An aspartate flanked by two isoleucines stands out on a helix of the target, the tRNA threonylcarbamoyladenosine biosynthesis protein TsaE from an unclassified Bacteroidota organism. A 78-residue minibinder is modelled against this site. All structures here are computed, and each effect comes from comparing predicted interfaces, with nothing measured.

Target: MISFKVKSLEELNEAAAWVLQNIGNNKIVAFYTEMGAGKTTLIKEICKQLNCMSNVTSPTYTIVNEYNTFENNSIFHFDFYRLSSTKEIIDIGFEEYINSENYCFIEWPELAEALLPINCQKINIKVDEKQNRLLTLYV

Starting binder: SLIEFIELLIYIAERILERLKKPFPPLYEVDPNAPPNQRSLHRRPDIKDDNDPIAQMIRAVRIMLDILRRQLQILKAQ

The binder's second strand pairs with the target strand at V64–E66, while its second helix runs past target D91, the aspartate, toward I118. Every swap is in the binder, and each variant is compared with the parent sequence, the best design up to that point.

## Positions 38, 59 and 70

What does Q38W+R59K+R70Y do across the second strand and helix? It is predicted to impair binding, and no reliable pose emerges. In the parent, Q38 hydrogen-bonds to target N65, R59 forms a salt bridge with target D91, and R70 bonds to the target backbone at A114–L116. Any of the swaps could be responsible.

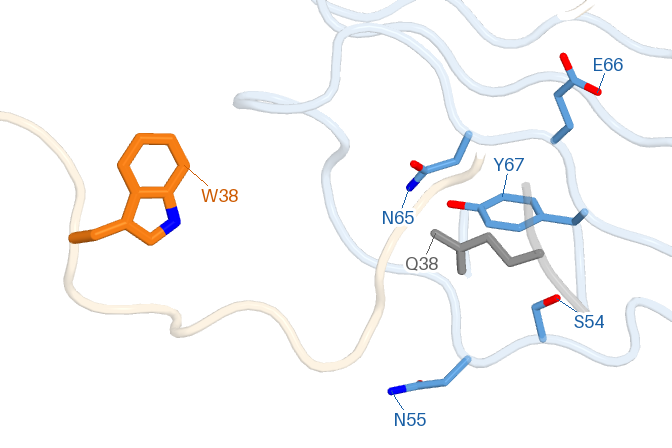
Q38W overlaid on the parent's pose near target N65 and Y67, with the old side chain gray, the new one orange and target residues blue. Throughout, dashed lines are the polar contacts of just the one model drawn; a bond that most other predictions lack is treated as absent in the text.

## Position 49

How does D49P fare in a loop? It is predicted to improve binding and is carried forward. The aspartate has no stable contact, the proline only grazes target D91, and binder D50 loses its salt bridge to target K87. Proline may stiffen the loop, but the contacts do not explain the gain.

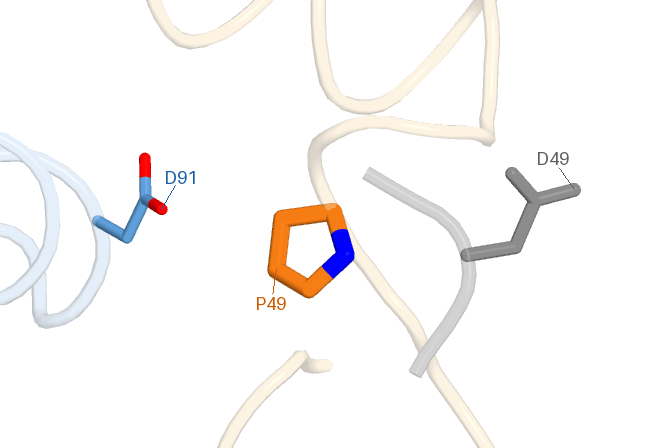
D49P near target D91, with the old binder overlaid on the new pose.

## Position 50

What about D50T next door? This swap is predicted to impair binding severely, leaving the pose uncertain. D50 now only brushes target K87, too little to explain the drop. It may help shape the binder's loop.

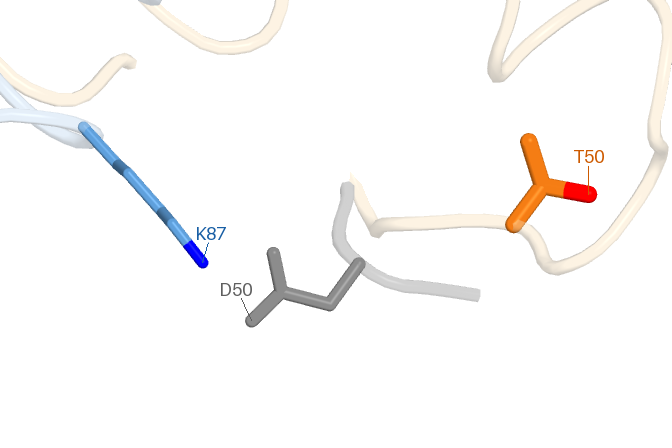
D50T overlaid on the parent's pose near target K87.

## Position 66

Does D66I suit the second helix? It is predicted to improve binding and joins the parent sequence. The aspartate hardly reaches target A114 and L115, whereas isoleucine rests against L115 and E95. Replacing a negative charge with hydrocarbon probably suits a spot between a leucine and a glutamate.

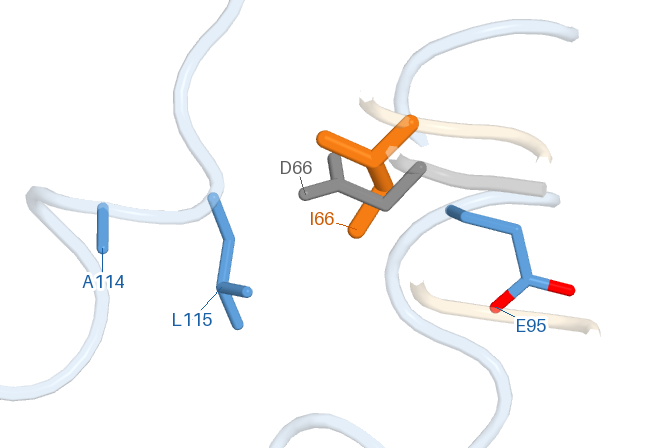
D66I with target E95, A114 and L115.

## Positions 62 and 70

How does the same helix take R62D+R70P? The pair is predicted to impair binding greatly, with no dependable pose. R62 forms salt bridges with target E95 and E96, which an aspartate would likely repel. Proline could distort the helix where R70 bonds to the target backbone. The two effects cannot be separated.

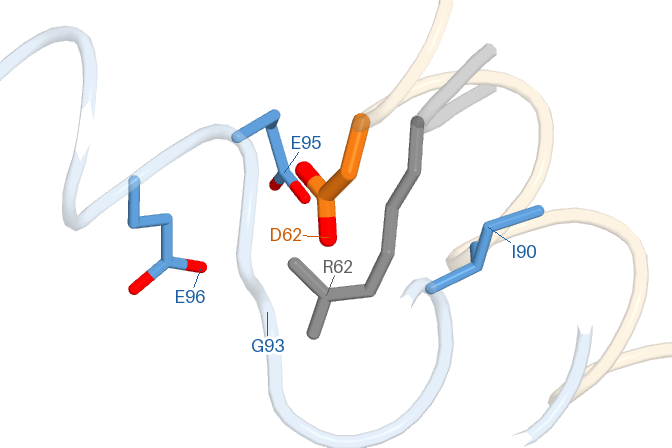
R62D overlaid on the parent's pose near target I90, G93, E95 and E96.

## Position 37

What follows from N37S, just before the second strand? Predicted binding is about unchanged, and the parent stays. Serine keeps the backbone hydrogen bonds to target S54 and N68, and its added bond to S54 brings no net benefit.

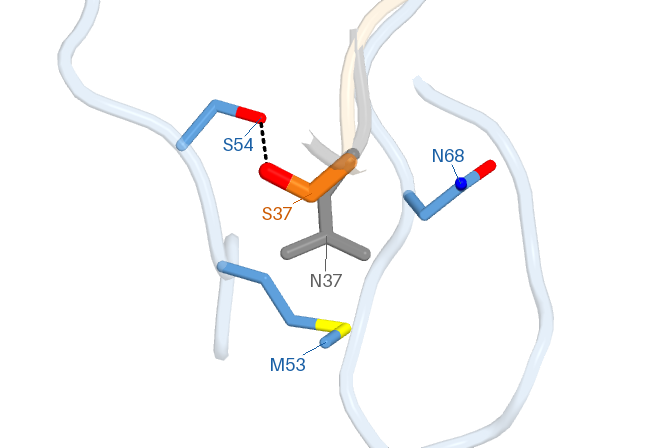
N37S with target M53, S54 and N68.

## Positions 17 and 59

What happens with L17I+R59E, one swap in each helix? The variant is predicted to impair binding. Position 17 loses only faint contact with target E95 and E96. Glutamate at 59 gives up the salt bridge to target D91 and bonds to the backbone of T86 and K87, while binder R62 shifts toward D91. The charge reversal is the likelier cause, though it is not isolated.

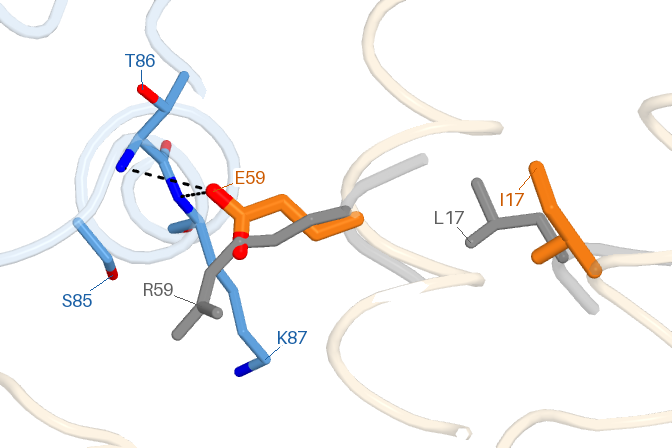
R59E, made with L17I, near target S85, T86 and K87, with the old binder overlaid on the new pose.

## Positions 28 and 62

Where does Y28R+R62I lead? It is predicted to impair binding sharply, and the model cannot place the binder with confidence. Y28, on the first strand, lies against target I63, D91 and I92, a partly greasy surface that may suit a ring better than a charge. Isoleucine at 62 cannot make polar contacts with target E95 and E96. Either change could matter.

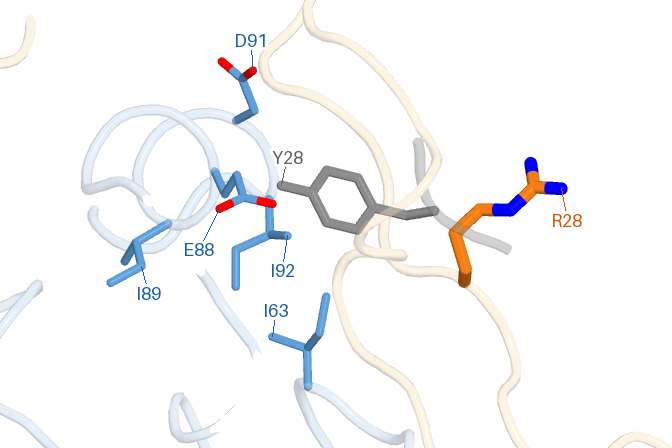
Y28R overlaid on the parent's pose near target I63, E88, D91 and I92.

## Position 62

And R62H by itself? Predicted binding stays level, so the parent is retained. Histidine loses both salt bridges but still touches target I90, E95 and E96, and hydrogen-bonds to E95. A polar partner for the glutamates seems sufficient, even without a full charge.

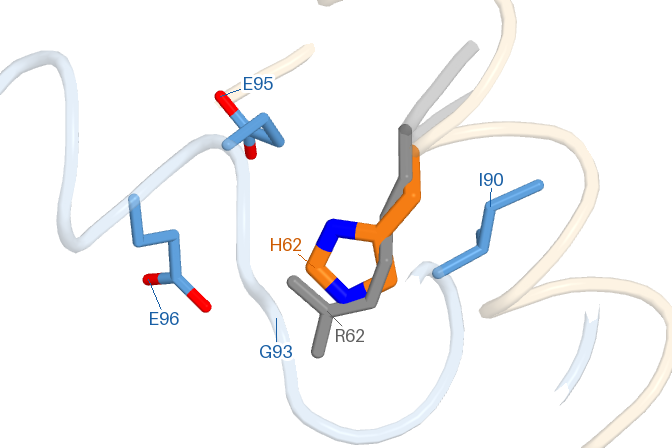
R62H with target I90, G93, E95 and E96.

## Positions 37 and 59

What is the effect of N37L+R59S? Together they are predicted to impair binding. Leucine at 37 loses the backbone bond to target N68. Serine at 59 reduces the salt bridge with target D91 to a hydrogen bond and no longer reaches K87 or I90. Both losses are plausible causes.

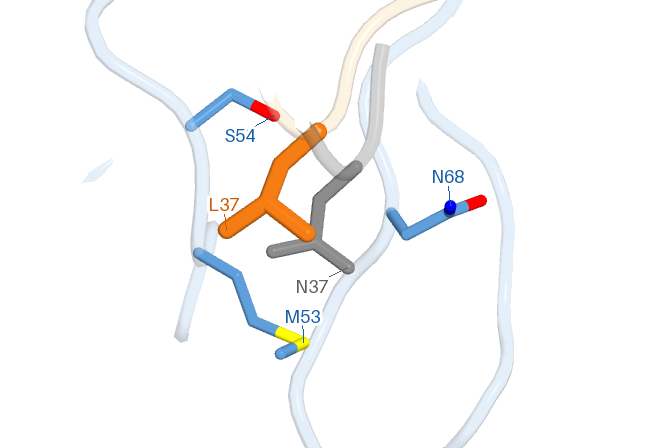
N37L with target M53, S54 and N68.

## Positions 37, 41 and 66

How does N37G+L41W+I66A compare? This combination is predicted to impair binding. Glycine keeps the bond to target N68 but leaves M53 and S54. Tryptophan, in the second strand, stays on target V64 but loses I92 and a backbone bond to target I63. Alanine scarcely reaches target L115, plausibly giving back what isoleucine gained, though no swap can be singled out.

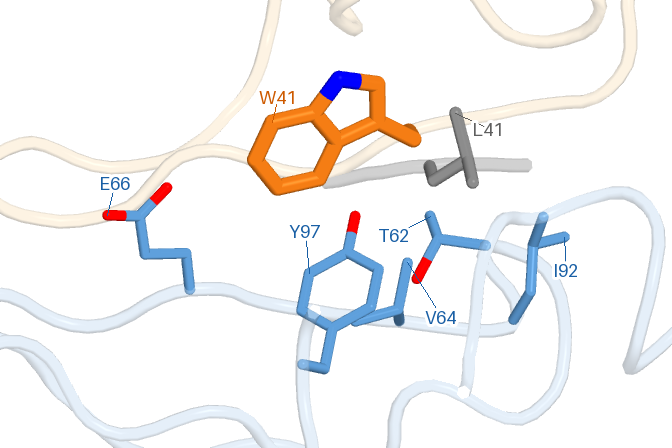
L41W with target T62, V64, E66, I92 and Y97.

## Position 59

What does R59S do alone? It is predicted to impair binding heavily. Serine again keeps just a hydrogen bond to target D91. Arginine's combination of reach and charge, lying along target K87 and I90 while pairing with D91, is probably what counts. The contacts do not show why the drop is milder alongside N37L.

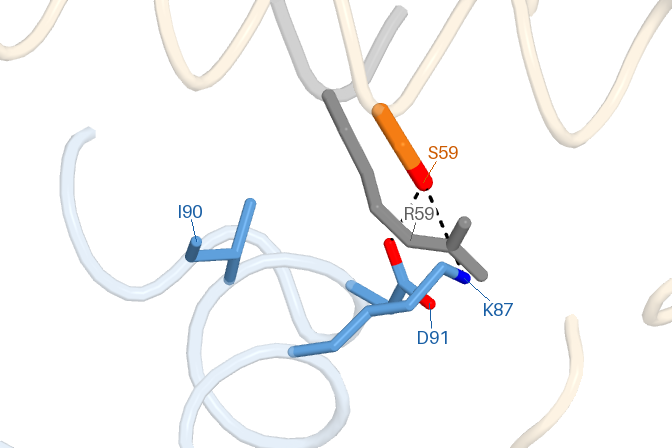
R59S with target K87, I90 and D91.

## Positions 34, 37 and 42

What comes of A34S+N37G+H42Y, in and before the second strand? The trio is predicted to improve binding and becomes the parent sequence. Position 34 has no lasting contact either way. Glycine leaves target M53 but keeps the backbone bonds to S54 and N68, while tyrosine loses histidine's hydrogen bond to target T62. Binder Q38 gains a bond to target S54, but the contacts give no clear reason for the improvement.

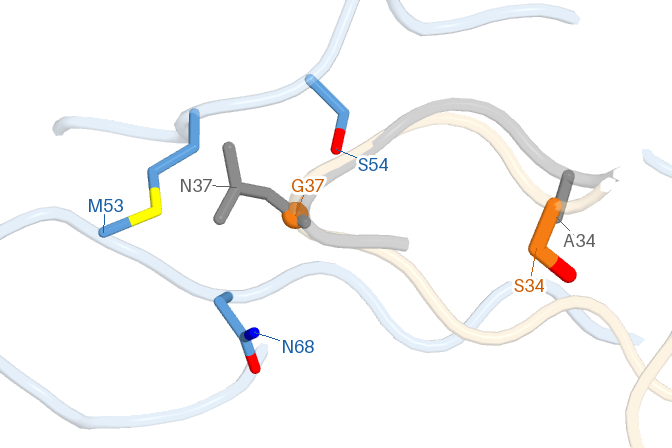
N37G, made with A34S, near target M53, S54 and N68.

## Position 41

How does the strand respond to L41R? The swap is predicted to impair binding. Arginine keeps leucine's backbone bond and side-chain contact with target V64, so these do not explain the result. A charge may be costly against that nonpolar neighbour.

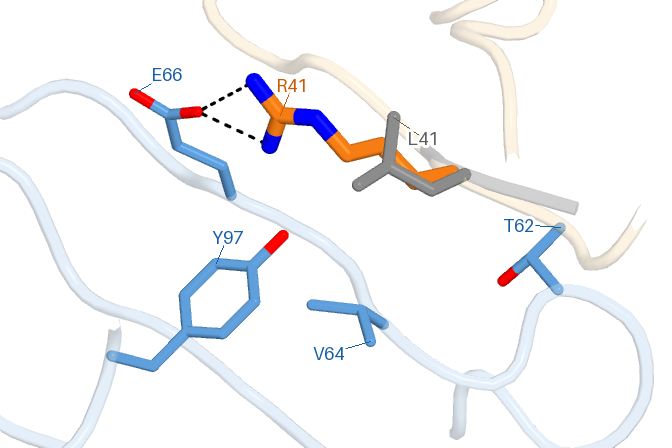
L41R with target T62, V64, E66 and Y97.

## Positions 23 and 63

What does P23L+I63F change, with a swap in each helix? It is predicted to improve binding, and both swaps are kept. Position 23 makes no steady contact before or after. At binder position 63, isoleucine touches only target I90, while phenylalanine also reaches L115. That wider hydrophobic contact may help, but so might removing a proline from the first helix.

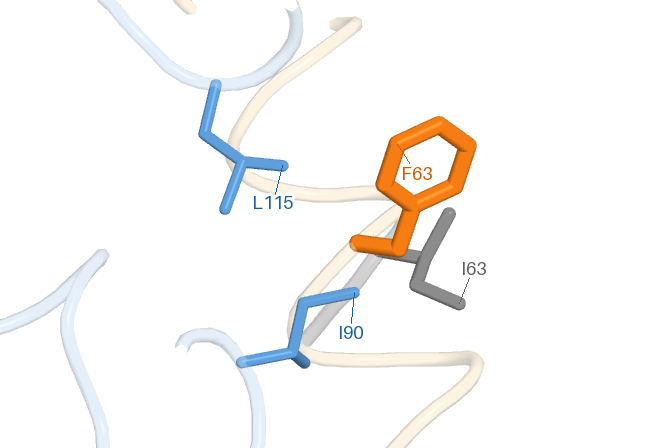
I63F with target I90 and L115.

## Position 41 again

What about L41M? It makes little difference to predicted binding, and leucine stays. Methionine makes the same contacts with target V64, consistent with a preference for a medium-sized nonpolar side chain.

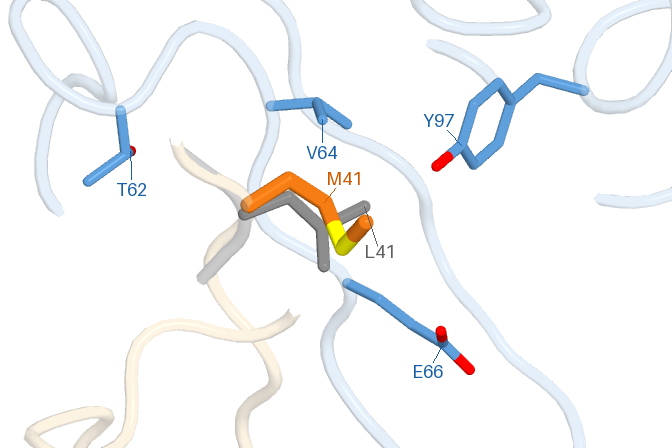
L41M with target T62, V64, E66 and Y97.

## Positions 69 and 70

How does R69S+R70D play out along the second helix? Predicted binding holds about steady, so the parent stands. Serine hydrogen-bonds to target N99, where arginine had rested. Aspartate trades bonds to the backbone of target A114 and L116 for one to I118, and touches P117. These new contacts may offset the old.

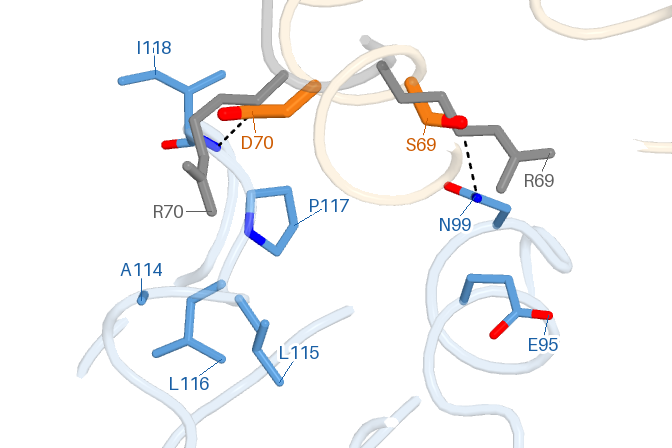
R70D and R69S with target N99 and A114–I118.

## Positions 63 and 69

What results from F63I+R69Y? Predicted binding is much the same, and neither swap is adopted. Isoleucine loses target L115, while tyrosine takes arginine's place against target N99. Unless tyrosine compensates, phenylalanine contributes little, which leaves the source of the P23L+I63F gain in doubt.

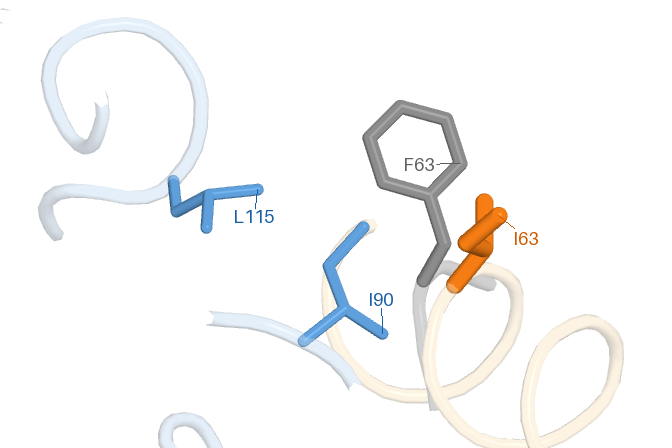
F63I with target I90 and L115.

## What the target wants

The best design overall carries P23L+A34S+N37G+H42Y+D49P+I63F+D66I. It has a confidently modelled interface and is predicted to bind far better than the start.

Final binder: SLIEFIELLIYIAERILERLKKLFPPLYEVDPNSPPGQRSLYRRPDIKPDNDPIAQMIRAVRFMLIILRRQLQILKAQ

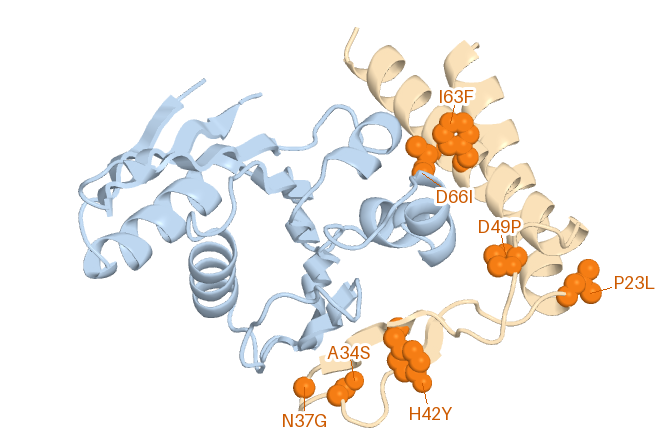
The final complex, with the target pale blue, the binder pale orange and side chains that differ from the start as orange spheres.

The predictions favor a binder anchored by strand pairing and a long helix. Binder R39 and L41 pair with target E66 and V64, with leucine or methionine preferred to arginine at 41. Position 37 can be small, provided its backbone still meets target S54 and N68.

On the helix, they favor arginine at binder position 59 for target D91, arginine or histidine at 62 for target E95 and E96, and isoleucine at 66 against target L115. Either isoleucine or phenylalanine at 63 covers target I90, and positions 69 and 70 allow some variety. The loop favors P49 and D50, for reasons the contacts leave open.

The clearest swaps to avoid are R59S, D50T and L41R. An acid at 59 or 62, isoleucine at 62, proline at 70 and arginine in place of Y28 also look risky, though each appears only in combination with another swap.